# Side-chain fit in a minibinder against a Glomeraceae MIR domain-containing protein

The target is a MIR domain-containing protein from Glomeraceae: MTNPITNHFDYISNEFYKRMKNVNSINELAKEFEDIVLEESNLIRKESIVALKHIATGKYLSSISNLRYTTGSKSQLVFVGSSEPDPNSLWKISFGSELATYTDTFITLQHVKTNNMFLGINHGYINDYGYYGFCYSKSPSNNHTEVSCDNSNDYRNGYWLNNWKFNYSKVVDHQGYLKSNDIVNLSITKCNINDGRFQDNQVEFLRSHDIQFAIGNDTFQEVVCHDERLGGNDEWCIELIHEVKIF

The starting design is a 63-residue minibinder: ENLEDLTEEELRKKLAEKAKEIFEKHLSKGGSEKEKEELLEKGFEEAFELSKEYRRIIKRQRR

The two are predicted to dock like this:
């Protein structure tokens, strides 16, 4: 049912009409209105530009156009860079609905500076005597799953996985919409095949840690996916930088 | 006063105070439950319109 006040979706209108049924005083009504306006101002809408701050180090998830790993997939690198957001730390977040929920929404993260490259994991295939299998590129340290920026649409059989889920790091059953300054774990599901048969999917989490790798004369702090126990290195603060409007 | 000089927290507090005044104005007419619902809608329409300026300033201050 459309909101009779406006002819476009508006979070404030929808939430106000839901909540006003339960208020019994003008003070409660005004407080709900203030709360709804605050919530709306922090919502991360589809196609927004965000930054992802690694909580343990205060450094931002970054990539650099035309700079590639010398190991693994040799795709565009991903690392945590400076303690301030810069053009290389900006990501366009996309998802199917206007707002993202903690229960059901998968997101993609497009690197703004590179434009058509997405945060993800590269899985190749192993063709051994005509049998297909999946293998995942290893991080530069060779300890974890490589995370890179890529857009490998050349083969639709799963060369590139770039659909992430987010979970609130402090509350297991957190409900609601993704908002600026939420601290989340970001997870991705690997498709596992063994001897031509699907196995249980494996969930891995975005992490950075105190391991460096080199490309030429430059060093970078490693970003990976892992299936080990969650900890402080798996916490990311999503910060809304600006909303992209398409009219 | 000049909304652009206020912090985000101050802007939100000021918006809440003005919204309360708007709701008080409309609900002061009282009446049946049907009339009360209609007055709430009118109050919301006015408060929503007021909020547009506040929301615009808050968004600009963020980047």
């Amino acid at each position: 049912m459309t909101n009779p006040i406006t002819n476009h979706f508006d979070y404030i209108s929808n939430e106000f009409y839901k909540r006003m049924k339960n208020v019994n005083s003008i003070n409660e009504l005004a407080k709900e209105f203030e709360d709804i306006v605050l919530e709306e101002s922090n919502l991360i809408r589809k196609e927004s530009i965000v930054a992802l701050k690694h909580i343990a180090t205060g450094k931002y998830l970054s990539s650099i156009s035309n700079l590639r790993y010398t190991t693994g997939s040799k795709s565009q690198l991903v690392f945590v860079g400076s303690s301030e957001p810069d053009p290389n730390s900006l990501w366009k977040i996309s998802f199917g609905s206007e707002l993202a929920t903690y229960t059901d929404t998968f997101i993609t993260l497009q690197h703004v500076k590179t434009n058509n490259m997405f945060l993800g994991i590269n899985h190749g295939y192993i063709n051994d005597y005509g049998y297909y299998g999946f293998c995942y590129s290893k991080s530069p340290s060779n300890n974890h799953t490589e995370v890179s920026c890529d857009n490998s649409n050349d083969y639709r059989n799963g060369y590139w996985l770039n659909n992430w889920k987010f979970n609130y790091s402090k509350v297991v059953d957190h409900q609601g919409y993704l908002k600026s300054n939420d601290i989340v774990n970001l997870s991705i599901t690997k498709c596992n095949i063994n001897d031509g048969r699907f196995q249980d999917n494996q969930v891995e989490f975005l992490r950075s840690h105190d391991i460096q790798f080199a490309i030429g004369n430059d060093t970078f702090q490693e970003v990976v996916c892992h299936d080990e126990r969650l900890g402080g290195n798996d916490e990311w603060c999503i910060e809304l930088i600006h909303e992209v409007k398409i009219f | 006063e000049n909304l652009e000089d206020l912090t985000e927290e101050e802007l939100r507090k000021k918006l809440a105070e003005k919204a309360k005044e708007i709701f008080e104005k409309h609900l002061s007419k009282g009446g049946s439950e049907k009339e009360k619902e209609e007055l709430l809608e009118k109050g919301f329409e006015e408060a929503f319109e007021l909020s547009k300026e506040y929301r615009r300033i808050i968004k600009r201050q963020r980047r």

The site is mostly helical. Target Ile12, Phe16, Leu29, Phe33 and Val37 form a hydrophobic patch, across which the binder lays two helices. The binder's C-terminal end reaches a more polar edge, where target Glu40, Ser41 and Asn42 lie near the segment from Leu240 to Glu243.

All structures and binding effects here are model predictions, so experiments might show something different. Each trial makes a swap in the binder and is compared with the parent sequence, meaning the best design up to that point.

## The contact face and margin of helix 1

Trial 1 is Phe23→Tyr, and the predicted effect is strongly negative. In the parent sequence, binder Phe23 rests against target Phe16 and Leu29. The tyrosine variant cannot be placed reliably on the target, so its contacts are unknown. Tyrosine adds only a hydroxyl, which suggests that this nonpolar spot lacks either the room or a hydrogen-bond partner for it.

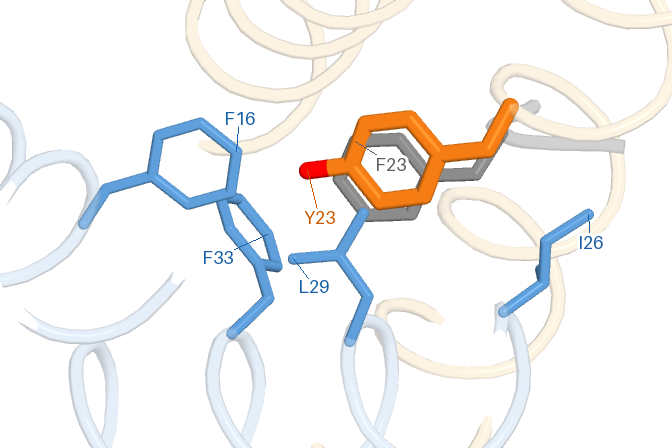
Phe23→Tyr near target Phe16, Ile26, Leu29 and Phe33, with the old side chain gray, the new one orange and target residues blue. Dashes in these pictures mark polar contacts in a single prediction; the discussion ignores those that don't recur across predictions.

Trial 2, Lys13→His, is predicted to be neutral. Binder Lys13 only grazes target Glu34, and histidine makes no consistent contact. A position so marginal to the interface probably has little to gain or lose, and the parent sequence keeps its lysine.

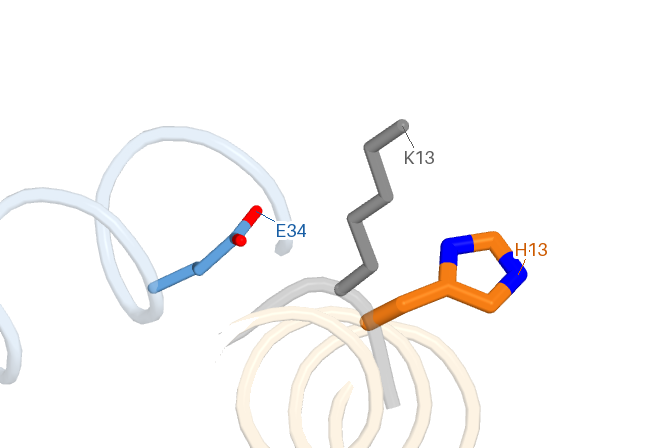
Lys13→His beside target Glu34.

In trial 3, Phe23→Leu is expected to hurt. Leucine touches target Ile26 in place of Phe16 and Leu29. It is still hydrophobic, but seems too short to reach where the ring does. Read alongside the tyrosine swap, this suggests that the position needs both length and a nonpolar tip.

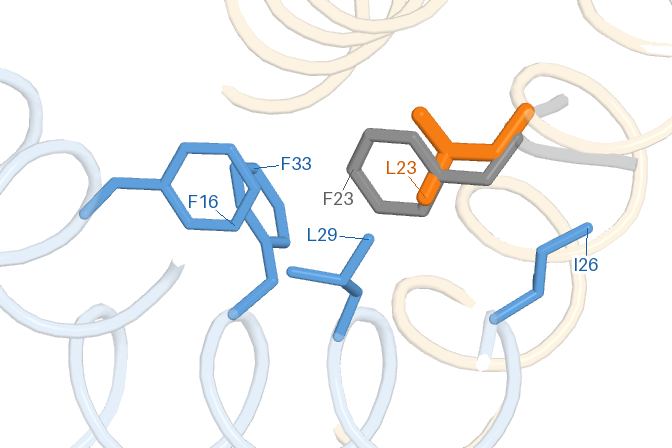
Phe23→Leu among target Phe16, Ile26, Leu29 and Phe33.

## The hydrophobic patch and its borders

With Phe44→Trp in trial 4, the modelled interface deteriorates. Binder Phe44 projects from helix 2 against target Ile5, Ile12, Ser13, Phe16 and Phe33. Tryptophan keeps most of these partners, giving up Ile5 and adding target Phe9 and Val37.

Contacts shift elsewhere too. Target Ile26 loses binder Leu27 and gains binder Lys20 and Phe23, while binder Leu15 leaves target Val37. The larger ring may alter how both helices sit, a reminder that touching more residues need not mean fitting better.

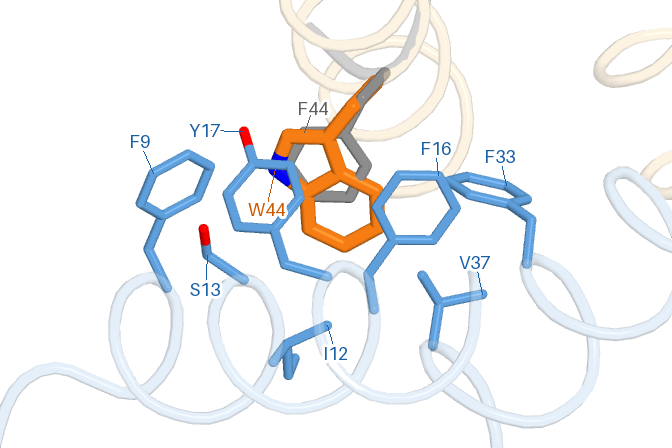
Phe44→Trp with target Phe9, Ile12, Ser13, Phe16, Phe33 and Val37.

Trial 5 makes Phe44→Ala, which is predicted to destabilize the complex. Of the ring's partners, only target Phe16 remains within reach of the methyl group. The likely cost is unfilled space in the middle of the interface.

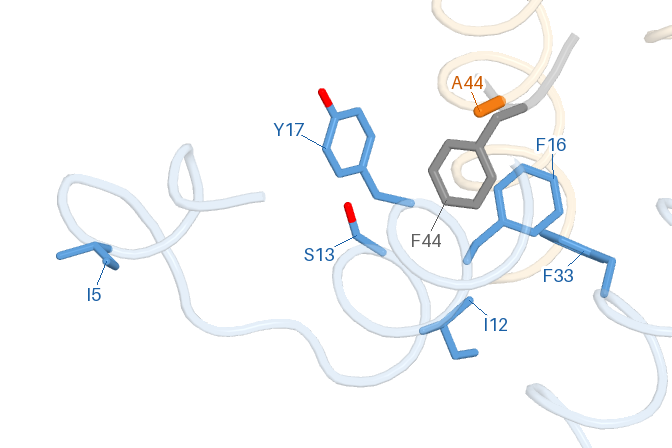
Phe44→Ala with target Ile5, Ile12, Ser13, Phe16 and Phe33.

For Ala16→Ile in trial 6, the predicted effect is negative. Either side chain at this helix 1 position lies against target Glu34, so the direct contact does not explain the result. Elsewhere, binder Arg12, Leu15 and Leu27 lose target Leu38, Val37 and Ile26, respectively, while binder Phe44 and Phe48 pick up target Phe9. The bulkier, branched residue may nudge helix 1 out of place.

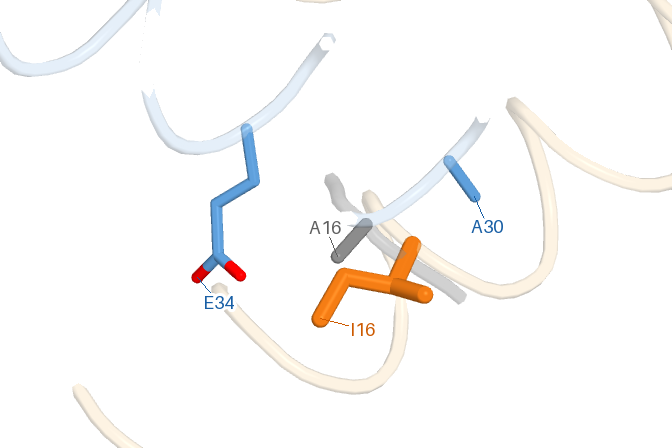
Ala16→Ile next to target Ala30 and Glu34.

Trial 7, Phe44→Lys, is predicted to be highly deleterious. The ring's packing around target Ile12, Phe16 and Phe33 gives way to a model with no dependable binding arrangement. Burying a charge without a partner is costly because the group must shed its water, and that is a plausible cause here.

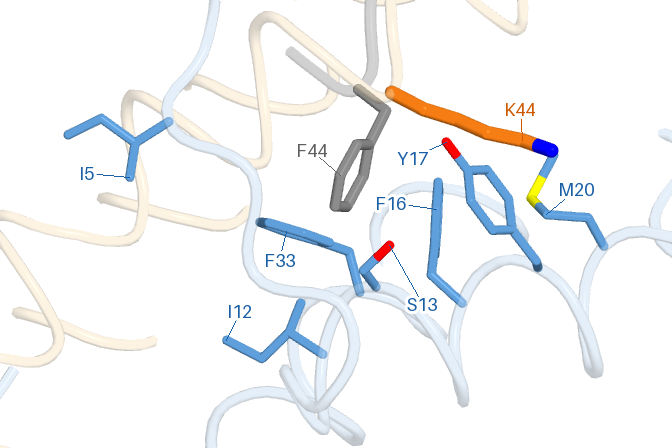
Phe44→Lys amid target Ile12, Phe16, Tyr17, Met20 and Phe33.

Phe44→Pro, in trial 8, is expected to hurt badly. Here too the binder's position on the target becomes uncertain. Proline cannot fill the space of an aromatic ring, and it lacks the backbone NH that helical hydrogen bonding requires, so it may disturb both the packing and helix 2 itself.

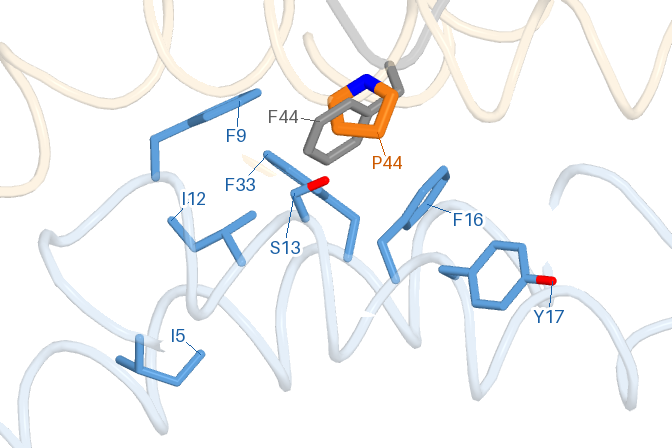
Phe44→Pro with target Ile12, Ser13, Phe16 and Phe33.

With Phe48→Leu in trial 9, the modelled interface improves. Binder Phe48, one helical turn beyond Phe44, touches target Asp10 and Ile12, whereas leucine touches only Ile12. The lost contact does not by itself explain the gain. Perhaps leucine preserves the useful hydrophobic packing without pressing a large ring against a charged loop residue, and it also generally favors helices. Leu48 becomes part of the parent sequence.

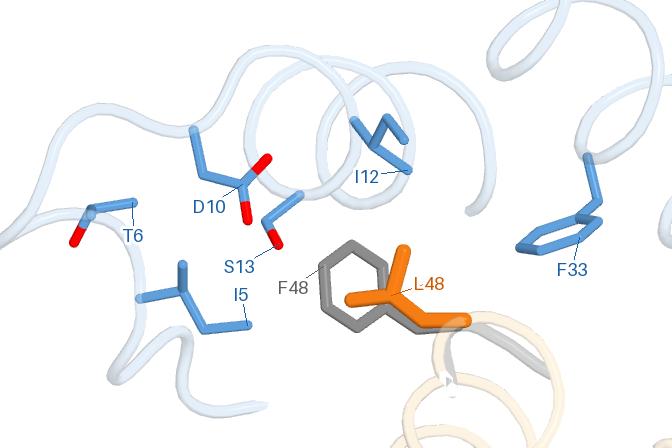
Phe48→Leu near target Ile5, Asp10, Ile12 and Phe33.

Trial 10 makes Phe44→Ile, a swap predicted to be deleterious. In the current parent sequence, binder Phe44 meets target Ile12, Ser13, Phe16 and Phe33, while isoleucine meets Phe16 and Tyr17. Binder Leu40 also loses target Leu29, and binder Arg55 loses target Ile12. Hydrophobicity alone appears insufficient: the swaps at position 44 together point to a space suited to the size and flat shape of a phenyl ring.

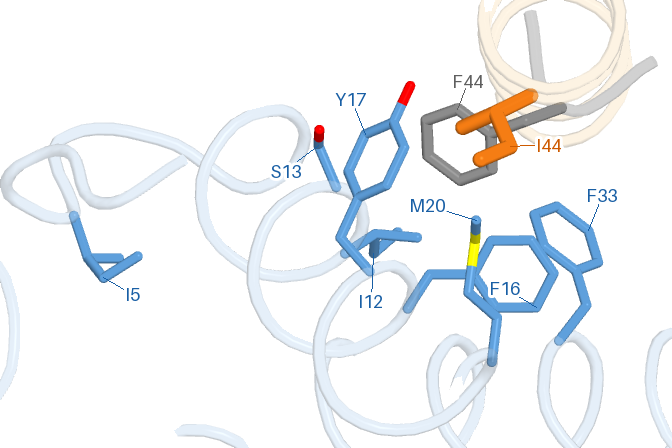
Phe44→Ile among target Ile12, Ser13, Phe16, Tyr17 and Phe33.

## The polar edge

In trial 11, Arg62→Tyr is predicted to stabilize the complex. Binder Arg62, at the end of helix 2, hydrogen-bonds to target Ser41 and Asn42. Tyrosine gives up Ser41, keeps a bond to Asn42 and lies along target Leu240, Ile241, His242 and Glu243. Its backbone also forms a hydrogen bond with that of Glu243.

Elsewhere, binder Ile58 gains packing with target Ser41, binder Leu15 with target Glu34, and binder Lys20 with target Asn27. Tyrosine probably suits this mixed surface because it combines a broad ring with a polar group. Tyr62 is carried forward with Leu48.

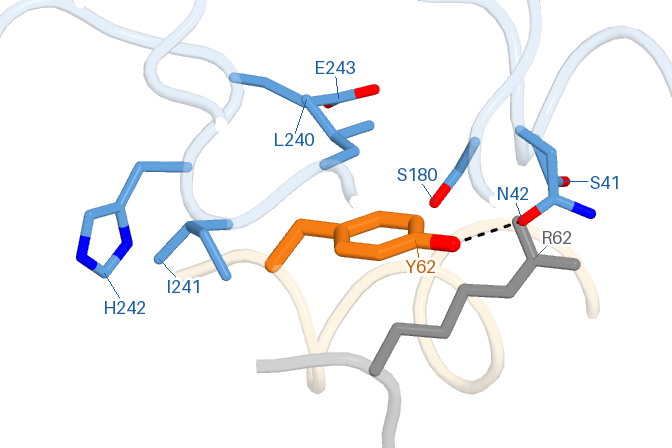
Arg62→Tyr with target Ser41, Asn42 and Leu240 through Glu243, the old binder superimposed on the new pose.

## Helix 1 against target Phe33 and Glu34

Trial 12 is Ala19→Thr, and the modelled interface deteriorates sharply. Binder Ala19 sits against target Ala30 and Phe33, and threonine retains only Phe33. Binder Arg12 and Leu15 stop packing against target Glu34. Arg12 also moves away from the like charge of target Lys31, but any relief is apparently outweighed. The helices probably approach too closely here to admit a branched, polar side chain.

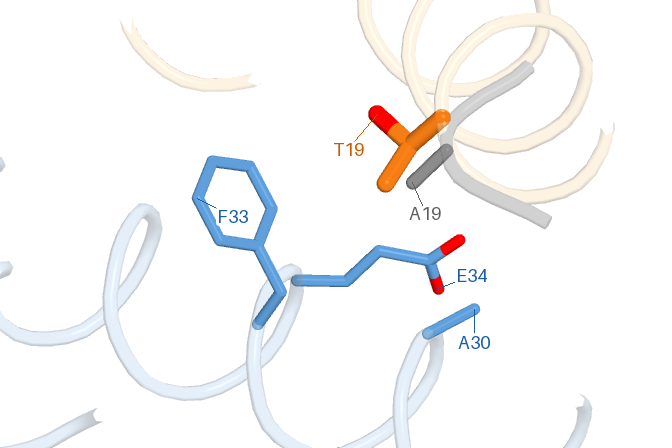
Ala19→Thr facing target Ala30, Phe33 and Glu34.

Leu15→His, in trial 13, is expected to hurt. Binder Leu15 contacts target Glu34 and Val37, whereas histidine lies against Phe33 and Val37 and hydrogen-bonds to Glu34. On helix 2, binder Ser51 loses target Phe33, and binder Arg55 leaves target Ile12 and comes near the positively charged target Arg45. The new hydrogen bond may not repay the disturbed packing and the partial burial of a polar ring.

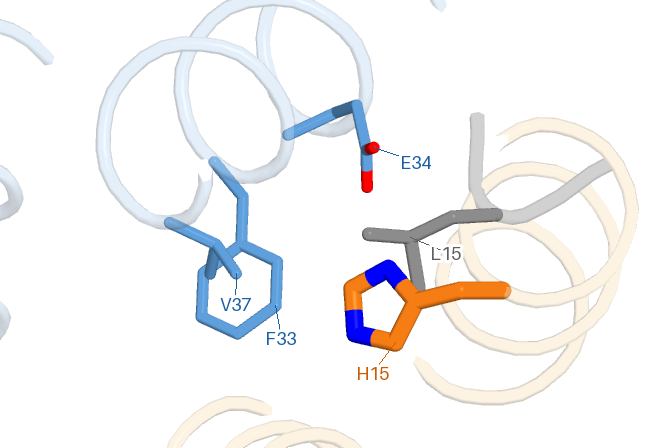
Leu15→His beside target Phe33, Glu34 and Val37.

## Helix 2 and the adjoining loop

Trial 14, Leu48→Pro, is predicted to destabilize the complex severely. Binder Leu48 rests on target Ile12, but the proline variant yields no trustworthy placement to compare with it. Since phenylalanine and leucine both support a defined complex, the likely problem is distortion of helix 2, perhaps along with lost hydrophobic contact.

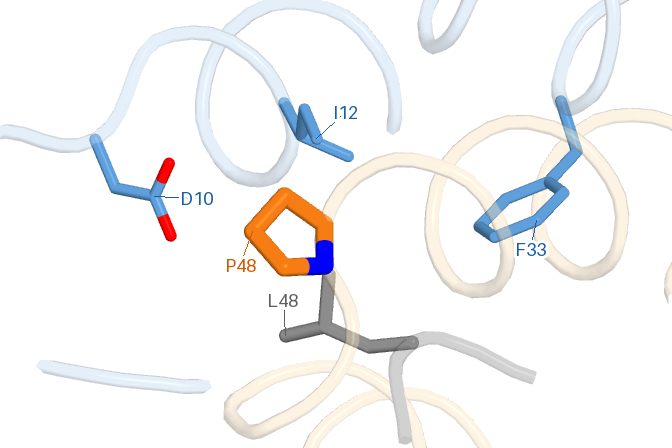
Leu48→Pro near target Asp10, Ile12 and Phe33, with the variant superimposed on the earlier design's pose.

For Arg63→Asn in trial 15, the predicted effect is negligible. Binder Arg63, the terminal loop residue, makes a backbone hydrogen bond to target His242, which asparagine merely brushes. A bond at a potentially mobile chain end may contribute little. The parent sequence keeps Arg63.

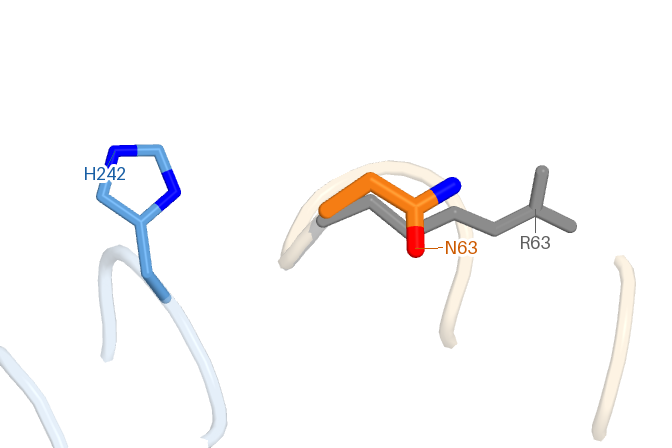
Arg63→Asn next to target His242.

## The whole interface

The best design overall carries Phe48→Leu + Arg62→Tyr: ENLEDLTEEELRKKLAEKAKEIFEKHLSKGGSEKEKEELLEKGFEEALELSKEYRRIIKRQYR

Its modelled interface improves greatly on that of the starting design, and the arrangement is predicted with confidence.

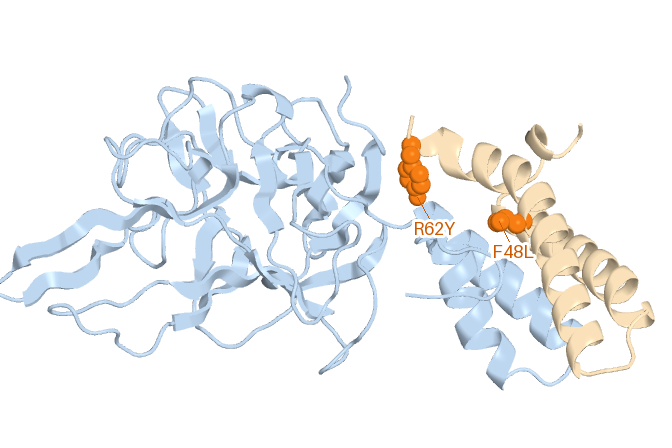
The final complex, with the target pale blue, the binder pale orange and the side chains from Phe48→Leu + Arg62→Tyr as orange spheres.

The predictions favor a binder that covers the hydrophobic patch around target Phe16 and Phe33 with phenylalanine at positions 23 and 44, where every replacement tried fares worse. Nearby, they prefer leucine at binder position 15, against target Val37, and at position 48, against target Ile12. Small alanines are favored at binder positions 16 and 19, where helix 1 runs along target Ala30, Phe33 and Glu34.

At the polar edge, the predictions favor tyrosine over arginine at binder position 62, hydrogen-bonded to target Asn42 and packed along Leu240 to Glu243. Binder Arg55 and Lys59 form modelled salt bridges with target Glu40, and Lys59 also pairs with target Glu243, though no trial tests their contribution. Binder positions 13 and 63 each tolerate the one swap tried.

The changes to avoid, by these predictions, are polar or charged groups on the hydrophobic patch, larger or smaller substitutes for the central phenyl rings, branched side chains at the close-fitting alanines, and proline within helix 2.